# Side-chain swaps in a minibinder against pyridoxamine 5'-phosphate oxidase

Target, pyridoxamine 5'-phosphate oxidase: MPTDTFRAIELLGRIPYGRVSASRRALPFTTVTRHLVLDDGRLMLRLHRGYDYHRALDGSVVAYEADNVNSGAADTWSVQFTGTARVAAPAAAERERFGATPRLADGEPFDPVFLRIEPEFVTLHWLTEVPAHHLAHSA

Starting minibinder, 69 residues: SEAIEAAEELLKMFEEAGDDGRSNESAKISSRIYLREMGVEPPPEFNNQSPEKIKKILEEFLEKLKAAQ

Predicted starting complex, target first:
């Protein structure tokens, strides 16, 4: 794998959420998901079953994105990849790593469904040396 | 070489992580994947090893790669 792939995997593991995108009835959609990076570099996603997005994602080529833009860091990164998503049950250890679910999704009890993706065509972007009044040098 | 650059990047991840648990765990995952790609079977319970021990494994492998140039 290219060197940037190992960094992208590490960055994905630092944060718990990303965004998956696919098409449903020829219209694109994007939804936020909780994710884990598995020990083999695949991702496991946790979604609310009641939103029905998993039906469109299962068996589809999807795009995935995660970033640190809201972290307050001076340098920001984004990781993007594609892959085929498949509905899959997490192993017991993987479910433990996901931790507790939210109690409610839009007022309904949260009902988890999980998907697995093998990342392909991984891209890493950095925004560095960003001018801002908060970054003025003290010297 | 790409293999050497990747090993050096992995070591840098542990330096950057310091004592941050999530960053160290992410670096371990990337390191495990790298070693398997290089044909090195990770030791048993690799993910339970300390960051320092994993860095040592990577440093030793990096030295082998450099010696083979």
């Amino acid at each position: 794998m290219p060197t940037d792939t190992f960094r992208a995997i590490e960055l994905l593991g630092r944060i718990p959420y990303g965004r998956v995108s696919a098409s449903r009835r020829a219209l694109p959609f994007t939804t936020v998901t909780r994710h884990l990076v598995l020990d083999d570099g695949r991702l496991m996603l946790r979604l609310h079953r009641g939103y029905d997005y998993h039906r469109a994602l299962d068996g589809s080529v999807v795009a995935y994105e995660a970033d640190n833009v809201n972290s307050g860091a001076a340098d920001t990164w984004s990781v993007q990849f594609t892959g085929t998503a498949r509905v899959a049950a997490p192993a017991a250890a993987e479910r433990e790593r996901f931790g507790a679910t939210p109690r409610l999704a839009d007022g309904e009890p949260f009902d988890p469904v999980f998907l697995r993706i093998e990342p392909e065509f991984v891209t890493l972007h950095w925004l560095t040396e960003v001018p801002a009044h908060h970054l003025a040098h003290s010297a | 070489s790409e293999a050497i650059e990747a090993a050096e990047e992995l070591l840098k991840m542990f330096e950057e992580a310091g004592d941050d648990g999530r960053s160290n765990e992410s670096a371990k995952i990337s390191s495990r994947i790298y070693l398997r790609e290089m044909g090195v079977e990770p030791p048993p319970e690799f993910n339970n090893q300390s960051p320092e021990k994993i860095k040592k494994i990577l440093e030793e492998f990096l030295e082998k790669l450099k010696a083979a140039q």

The site centers on a target helix bearing T3, the nonpolar F6 and I9, and the charged R7, E10 and R14. Nearby, the target's strand residues V37 and L38 lead into an acidic loop at D39 and D40. The binder covers this surface mainly with its first two helices.

All structures and outcomes here come from computation, so they are plausible but untested by experiment. Each variant is compared with the parent sequence, meaning the best design up to that point. Swaps always refer to the binder.

## I33V

I33V, in helix 2, is predicted to boost binding greatly. Isoleucine and valine both rest against target I9 and D40, but valine is one carbon smaller. Elsewhere, binder A6 gains target T3, binder S30 trades packing on target F6 for I9, and binder R22 leaves target G13. The smaller side chain may let the helices settle into a better fit. This variant becomes the parent sequence.

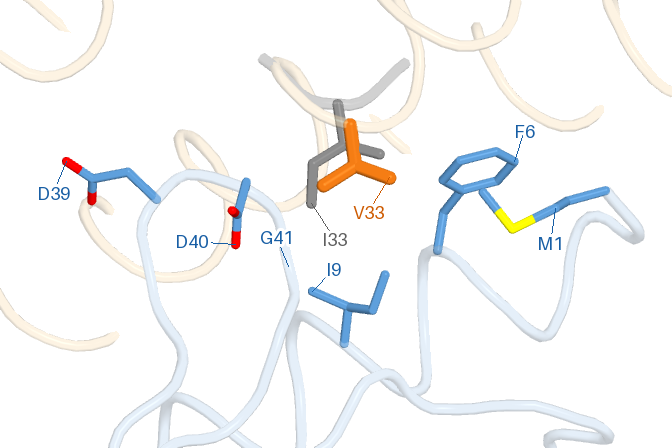
I33V, with the old side chain in gray, the new one in orange, and target residues including F6, I9 and D40 in blue. The close-ups each come from a single predicted structure, whose polar contacts are dashed; a bond that most other predictions lack is treated as absent in the text.

## S30A

A further boost in binding is predicted for S30A, also in helix 2. Serine hydrogen-bonds to the backbone of target F6 and touches target I9. Alanine gives up that bond and packs against both residues. A small, nonpolar, helix-favoring side chain probably suits this hydrophobic patch better than a hydroxyl does. S30A is carried forward.

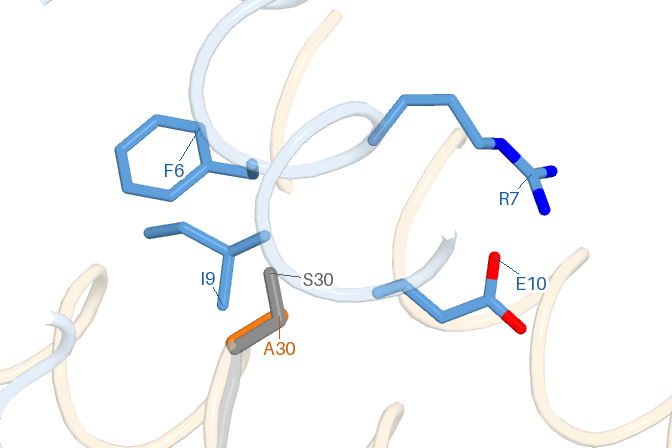
S30A beside target F6, R7, I9 and E10.

## R22D/S23A/E25N

R22D/S23A/E25N is predicted to diminish binding. In the binder loop before helix 2, R22 lies against target R14 and hydrogen-bonds to its backbone, while S23 grazes target E10 and R14. Neither replacement holds a lasting contact. In helix 2, N25 only brushes target R97, where E25 has no stable partner.

Binder V33 also loses target D40, and binder N47 exchanges its hydrogen bond to target D39 for simple packing. Detaching the loop is a plausible cause, though the swaps cannot be judged separately here. The parent sequence stays.

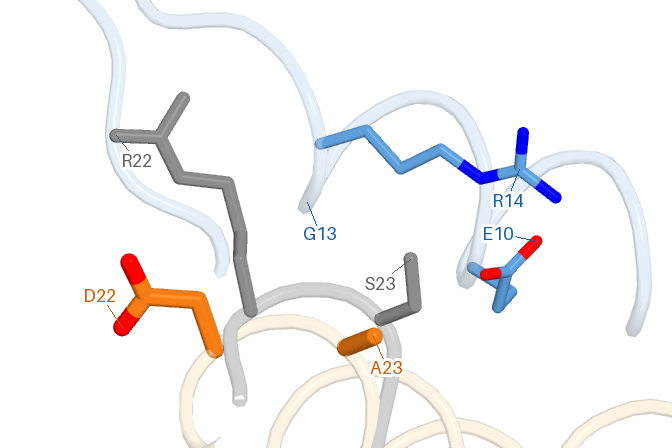
R22D and S23A near target E10, G13 and R14.

## E9L/M13F/A27F

Predicted binding is sharply diminished by E9L/M13F/A27F. In the parent's helix 1, E9 touches target T3 and forms a salt bridge with target R7, and M13 lies across target F6, R7 and E10. Binder A27, in helix 2, just reaches target E10.

The variant cannot be placed reliably on the target, so its contacts are unknown. Removing a charge pair while adding two bulky rings may be more than this face can accommodate. None of the swaps is kept.

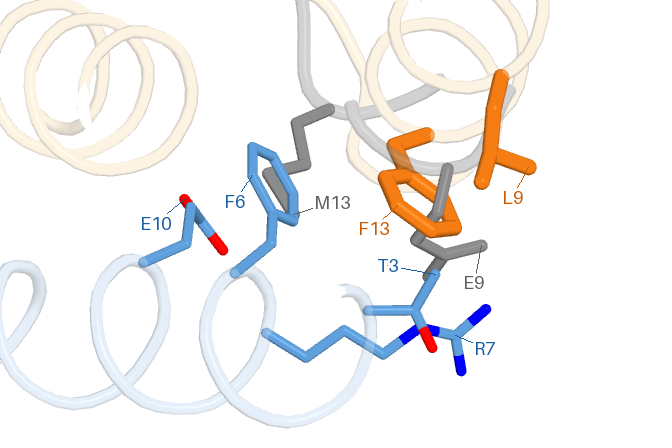
M13F and E9L with target T3, F6, R7 and E10.

## E5Y/S26G/N48E

E5Y/S26G/N48E is predicted to boost binding. In helix 1, tyrosine packs against target T3, which the glutamate hardly reaches. In helix 2, S26 sits against target E10 and G13 and hydrogen-bonds to the G13 backbone, whereas glycine only skims target I9 and E10. Binder loop position 48 has no steady partner in either form.

Binder R22 gains a salt bridge with target E10, although like charges also draw close: binder R22 to target R14, and binder E16 to target E10. The tyrosine's broad surface or the room left by glycine could be responsible, but no swap is tested alone. All three join the parent sequence.

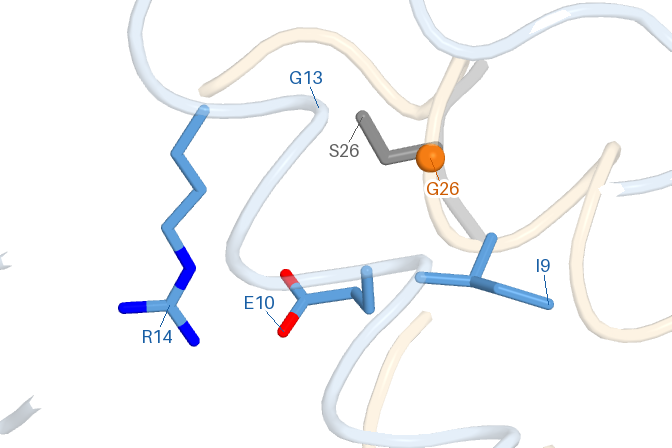
S26G facing target I9, E10, G13 and R14.

## A6L/I29N/K56E

With A6L/I29N/K56E, binding is expected to diminish greatly. Binder I29, in helix 2, nestles among target I9, V37, L38 and D39. Asparagine keeps only V37, touching it and hydrogen-bonding to its backbone. In helix 1, L6 contacts target T3 and F6 as alanine does, and position 56 in helix 3 makes no lasting contact.

Binder R32 gains a salt bridge with target D39, while binder E37 loses target M1. The new polar contacts seem not to repay the lost nonpolar packing, although the other swaps may share the blame. The variant is dropped.

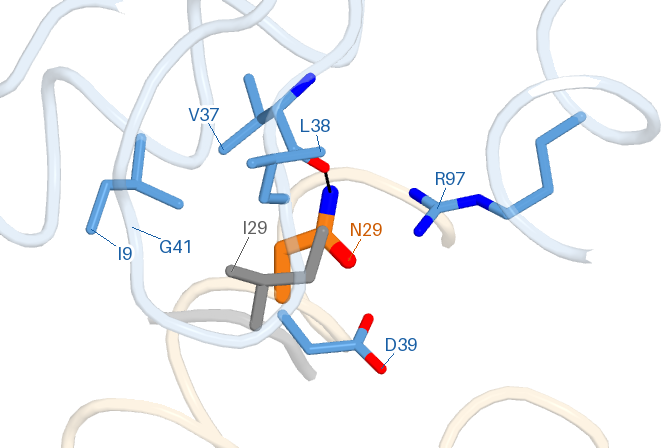
I29N among target I9, V37, L38 and D39.

## A6L/M13F/R22D

A6L/M13F/R22D is predicted to diminish binding. Binder L6 keeps target F6 but loses T3, and binder F13 meets the same residues as methionine. Binder D22 still touches target R14 but cannot form the arginine's salt bridge with target E10.

Binder E9 also loses its hold on target T3 and R7, even as helix 2 picks up packing on target E10, G13 and D39. The broken charge pairs may outweigh these gains. The parent sequence is unchanged.

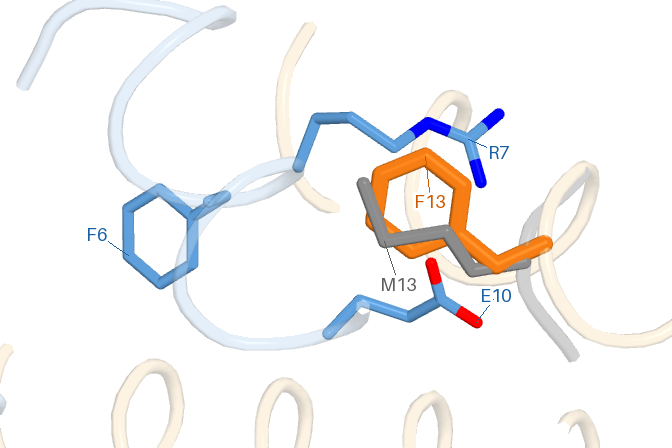
M13F against target F6, R7 and E10.

## M13F

On its own, M13F is predicted to diminish binding greatly. The binder shifts on the target: phenylalanine contacts target P2, F6 and R7, and no longer E10. Binder Y5 and A6 both lose target T3, and A6 loses target F6 as well. New contacts, such as binder L10 with target F6, apparently do not compensate.

Flexible methionine probably fits this spot more easily than a rigid ring. The preceding variant carries the same ring with a smaller penalty, so its cost seems to depend on the surrounding sequence. M13 stays.

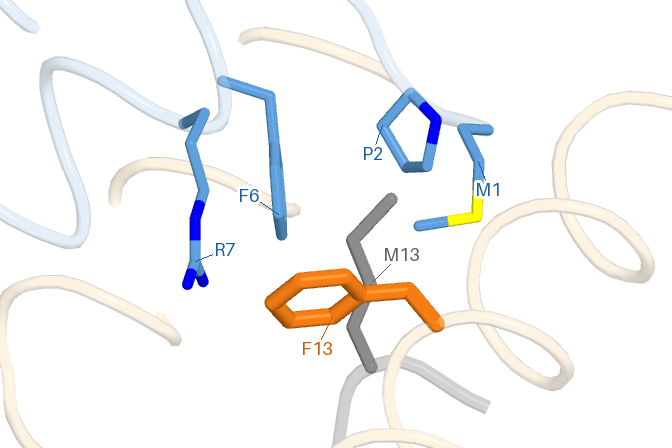
M13F with target M1, P2, F6 and R7, the old binder overlaid on the new pose.

## A6L/N24L/E25N

Modelled binding diminishes steeply with A6L/N24L/E25N. In the parent sequence, A6 sits against target T3 and F6, the loop residue N24 has no steady partner, and E25 now forms a salt bridge with target R97.

No dependable bound arrangement emerges for the variant. Crowding at binder position 6 and loss of the salt bridge are both possible causes, but there are no new contacts to check them against. The swaps are discarded.

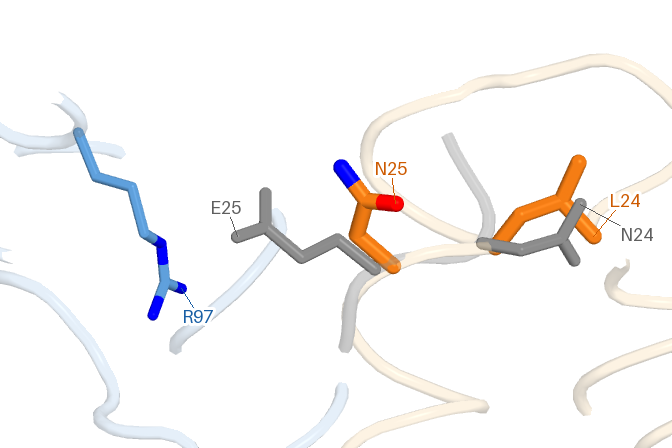
E25N and N24L near target R97, the variant overlaid on the earlier design's pose.

## E16M/R22Y/E37D

E16M/R22Y/E37D is predicted to diminish binding by a wide margin. Binder E16, in helix 1, pairs with target R7 while lying near the like-charged target E10. Methionine only grazes target R14. Binder Y22 preserves packing on target R14 but forfeits the salt bridge to target E10. In helix 2, D37 still touches target M1 and adds a hydrogen bond to its backbone.

Although binder D20 gains a salt bridge with target R14, neutral side chains at 16 and 22 probably match this charged stretch poorly. The parent sequence is retained.

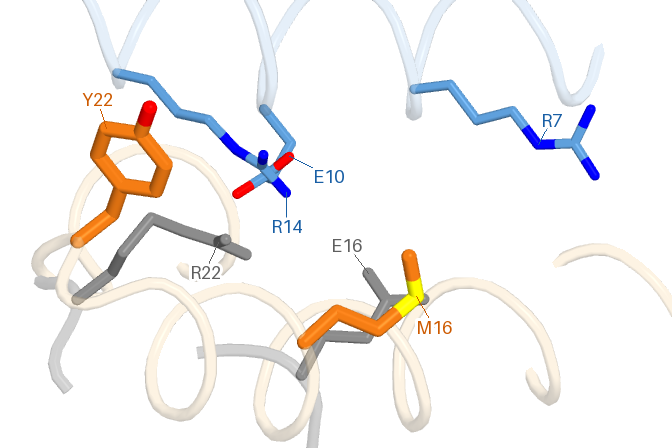
R22Y and E16M opposite target R7, E10 and R14.

## I29N

The single swap I29N greatly diminishes predicted binding. Isoleucine's close fit against target I9, V37, L38 and D39 gives way to glancing contact with I9, V37 and D39. Asparagine is polar and costly to strip of water, so it likely makes a poor partner for this largely nonpolar patch. This swap alone could account for the result of A6L/I29N/K56E. I29 is kept.

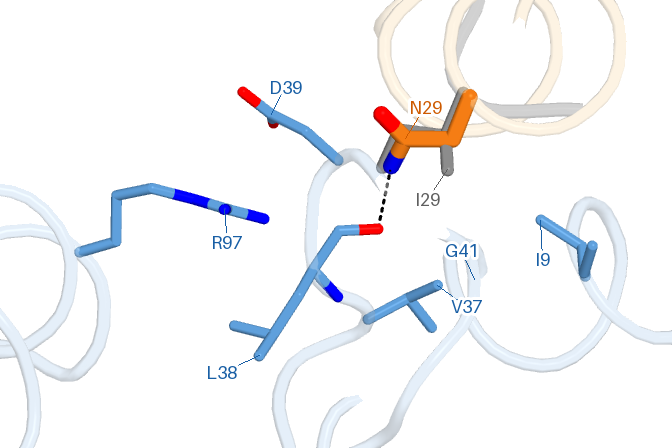
I29N with target I9, V37, L38, D39, G41 and R97.

## E9L

E9L is predicted to diminish binding. Leucine still lies against target R7, but the salt bridge is gone, and binder positions 9 and 6 both lose target T3. Touching the arginine appears to be worth less than pairing with its charge. The penalty is smaller than that of E9L/M13F/A27F, though that variant has an earlier parent. E9 remains.

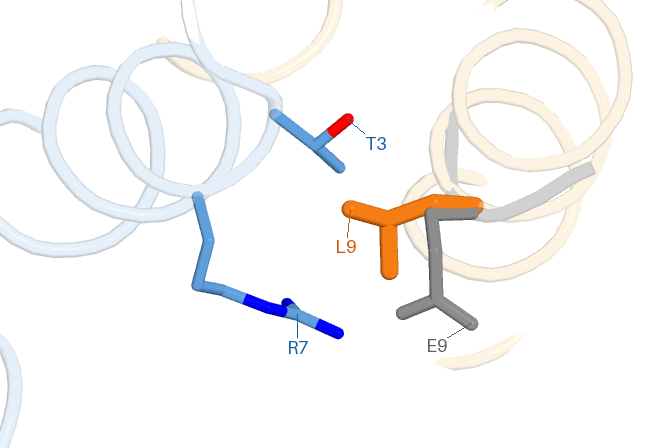
E9L next to target T3 and R7.

## L10M/R22L/Y34W

Binding is expected to be much diminished by L10M/R22L/Y34W. In helix 1, L10 lightly touches target F6, and methionine makes no stable contact. Binder L22 stays against target R14 without the salt bridge to target E10. In helix 2, tryptophan packs on target F6 as Y34 does, but the neighboring binder V33 loses target I9.

The missing charge may matter, and the larger ring may disturb the seating of helix 2. These effects cannot be separated, and the variant is set aside.

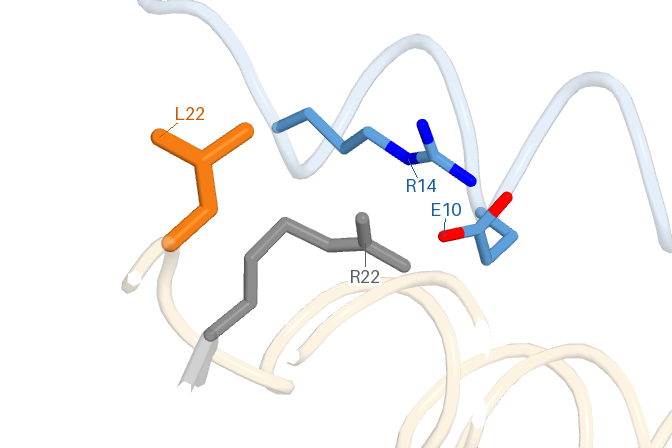
R22L beside target E10 and R14.

## N47L

N47L is predicted to leave binding about the same. In this binder loop, asparagine hydrogen-bonds to target D39, and leucine packs against that residue instead. Either the two contacts are of similar worth or the position contributes little. The parent sequence keeps N47.

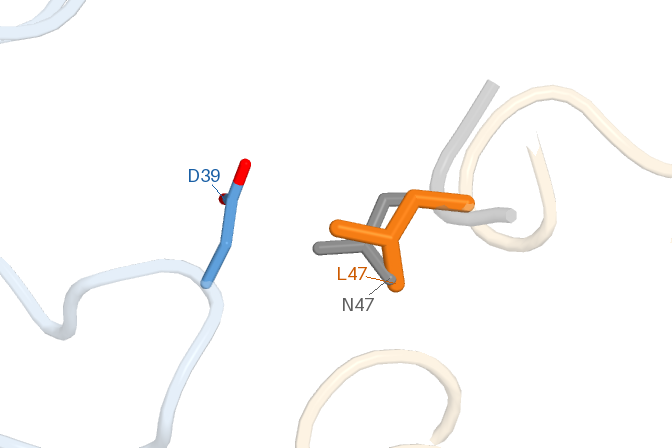
N47L beside target D39.

## R22D

R22D alone is predicted to diminish binding greatly. Aspartate still touches target R14 and removes the like-charge pairing there, but it loses the salt bridge to target E10. Farther away, binder E9 loses its salt bridge with target R7, and binder A6 leaves target T3.

The long, positive arginine may therefore help position helix 1 as well as its own loop. Both earlier combinations containing R22D suffer less, a reminder that the effects of swaps need not add up. R22 stays.

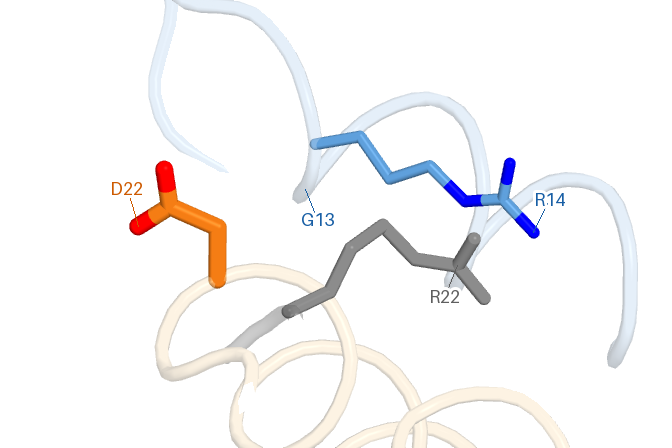
R22D with target G13 and R14, the old binder overlaid on the new pose.

## Y34L

For Y34L, the prediction is strongly diminished binding. Both side chains contact target F6, so the local contacts alone do not explain the drop. Elsewhere, binder R22 loses its salt bridge to target E10, binder A6 loses target T3, and binder E25 comes near the like-charged target D39. Tyrosine's ring may hold the binder against F6 in a way that leucine cannot. Y34 is retained.

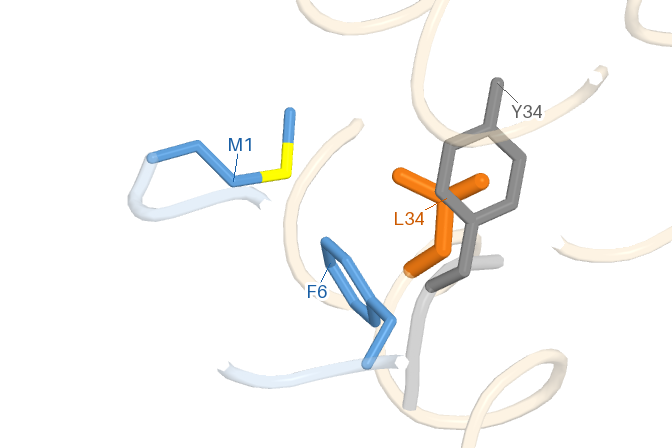
Y34L with target M1 and F6.

## The resulting design: E5Y/S26G/S30A/I33V/N48E

Best design overall: SEAIYAAEELLKMFEEAGDDGRSNEGAKIASRVYLREMGVEPPPEFNEQSPEKIKKILEEFLEKLKAAQ

This design is predicted to bind far better than the starting one, and its interface is modelled with confidence.

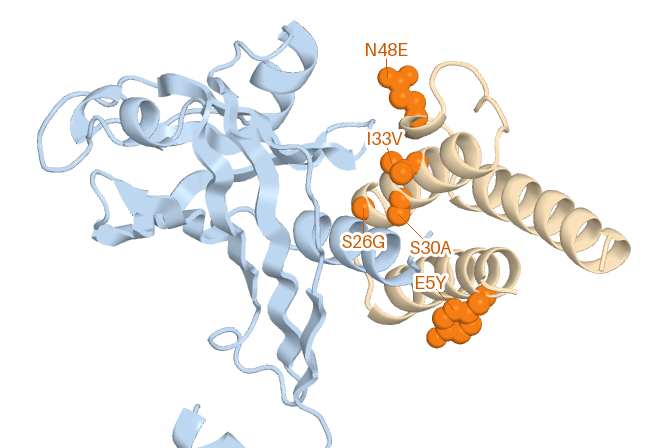
The whole final complex, with the target in pale blue, the binder in pale orange, and side chains that differ from the start as orange spheres.

## What this target wants from a binder

The predictions favor a closely fitted nonpolar core over target F6 and I9. On the binder, that means compact A30 and V33, flexible M13, aromatic Y34, and hydrophobic I29 reaching toward target V37 and L38. Small A6 also appears suitable, although leucine is tried there only in combinations.

Around the core, they favor complementary charges: binder E9 and E16 for target R7, binder R22 for target E10, and binder E25 for target R97. Single swaps support E9 and R22, while the evidence for E16 and E25 is indirect. Binder Y5, G26 and E48 are favored as a group, and position 47 accepts either asparagine or leucine.

The predictions argue against a bulky phenylalanine at binder position 13, a polar asparagine at 29, leucine in place of the ring at 34, and removing the charge at 9 or reversing it at 22.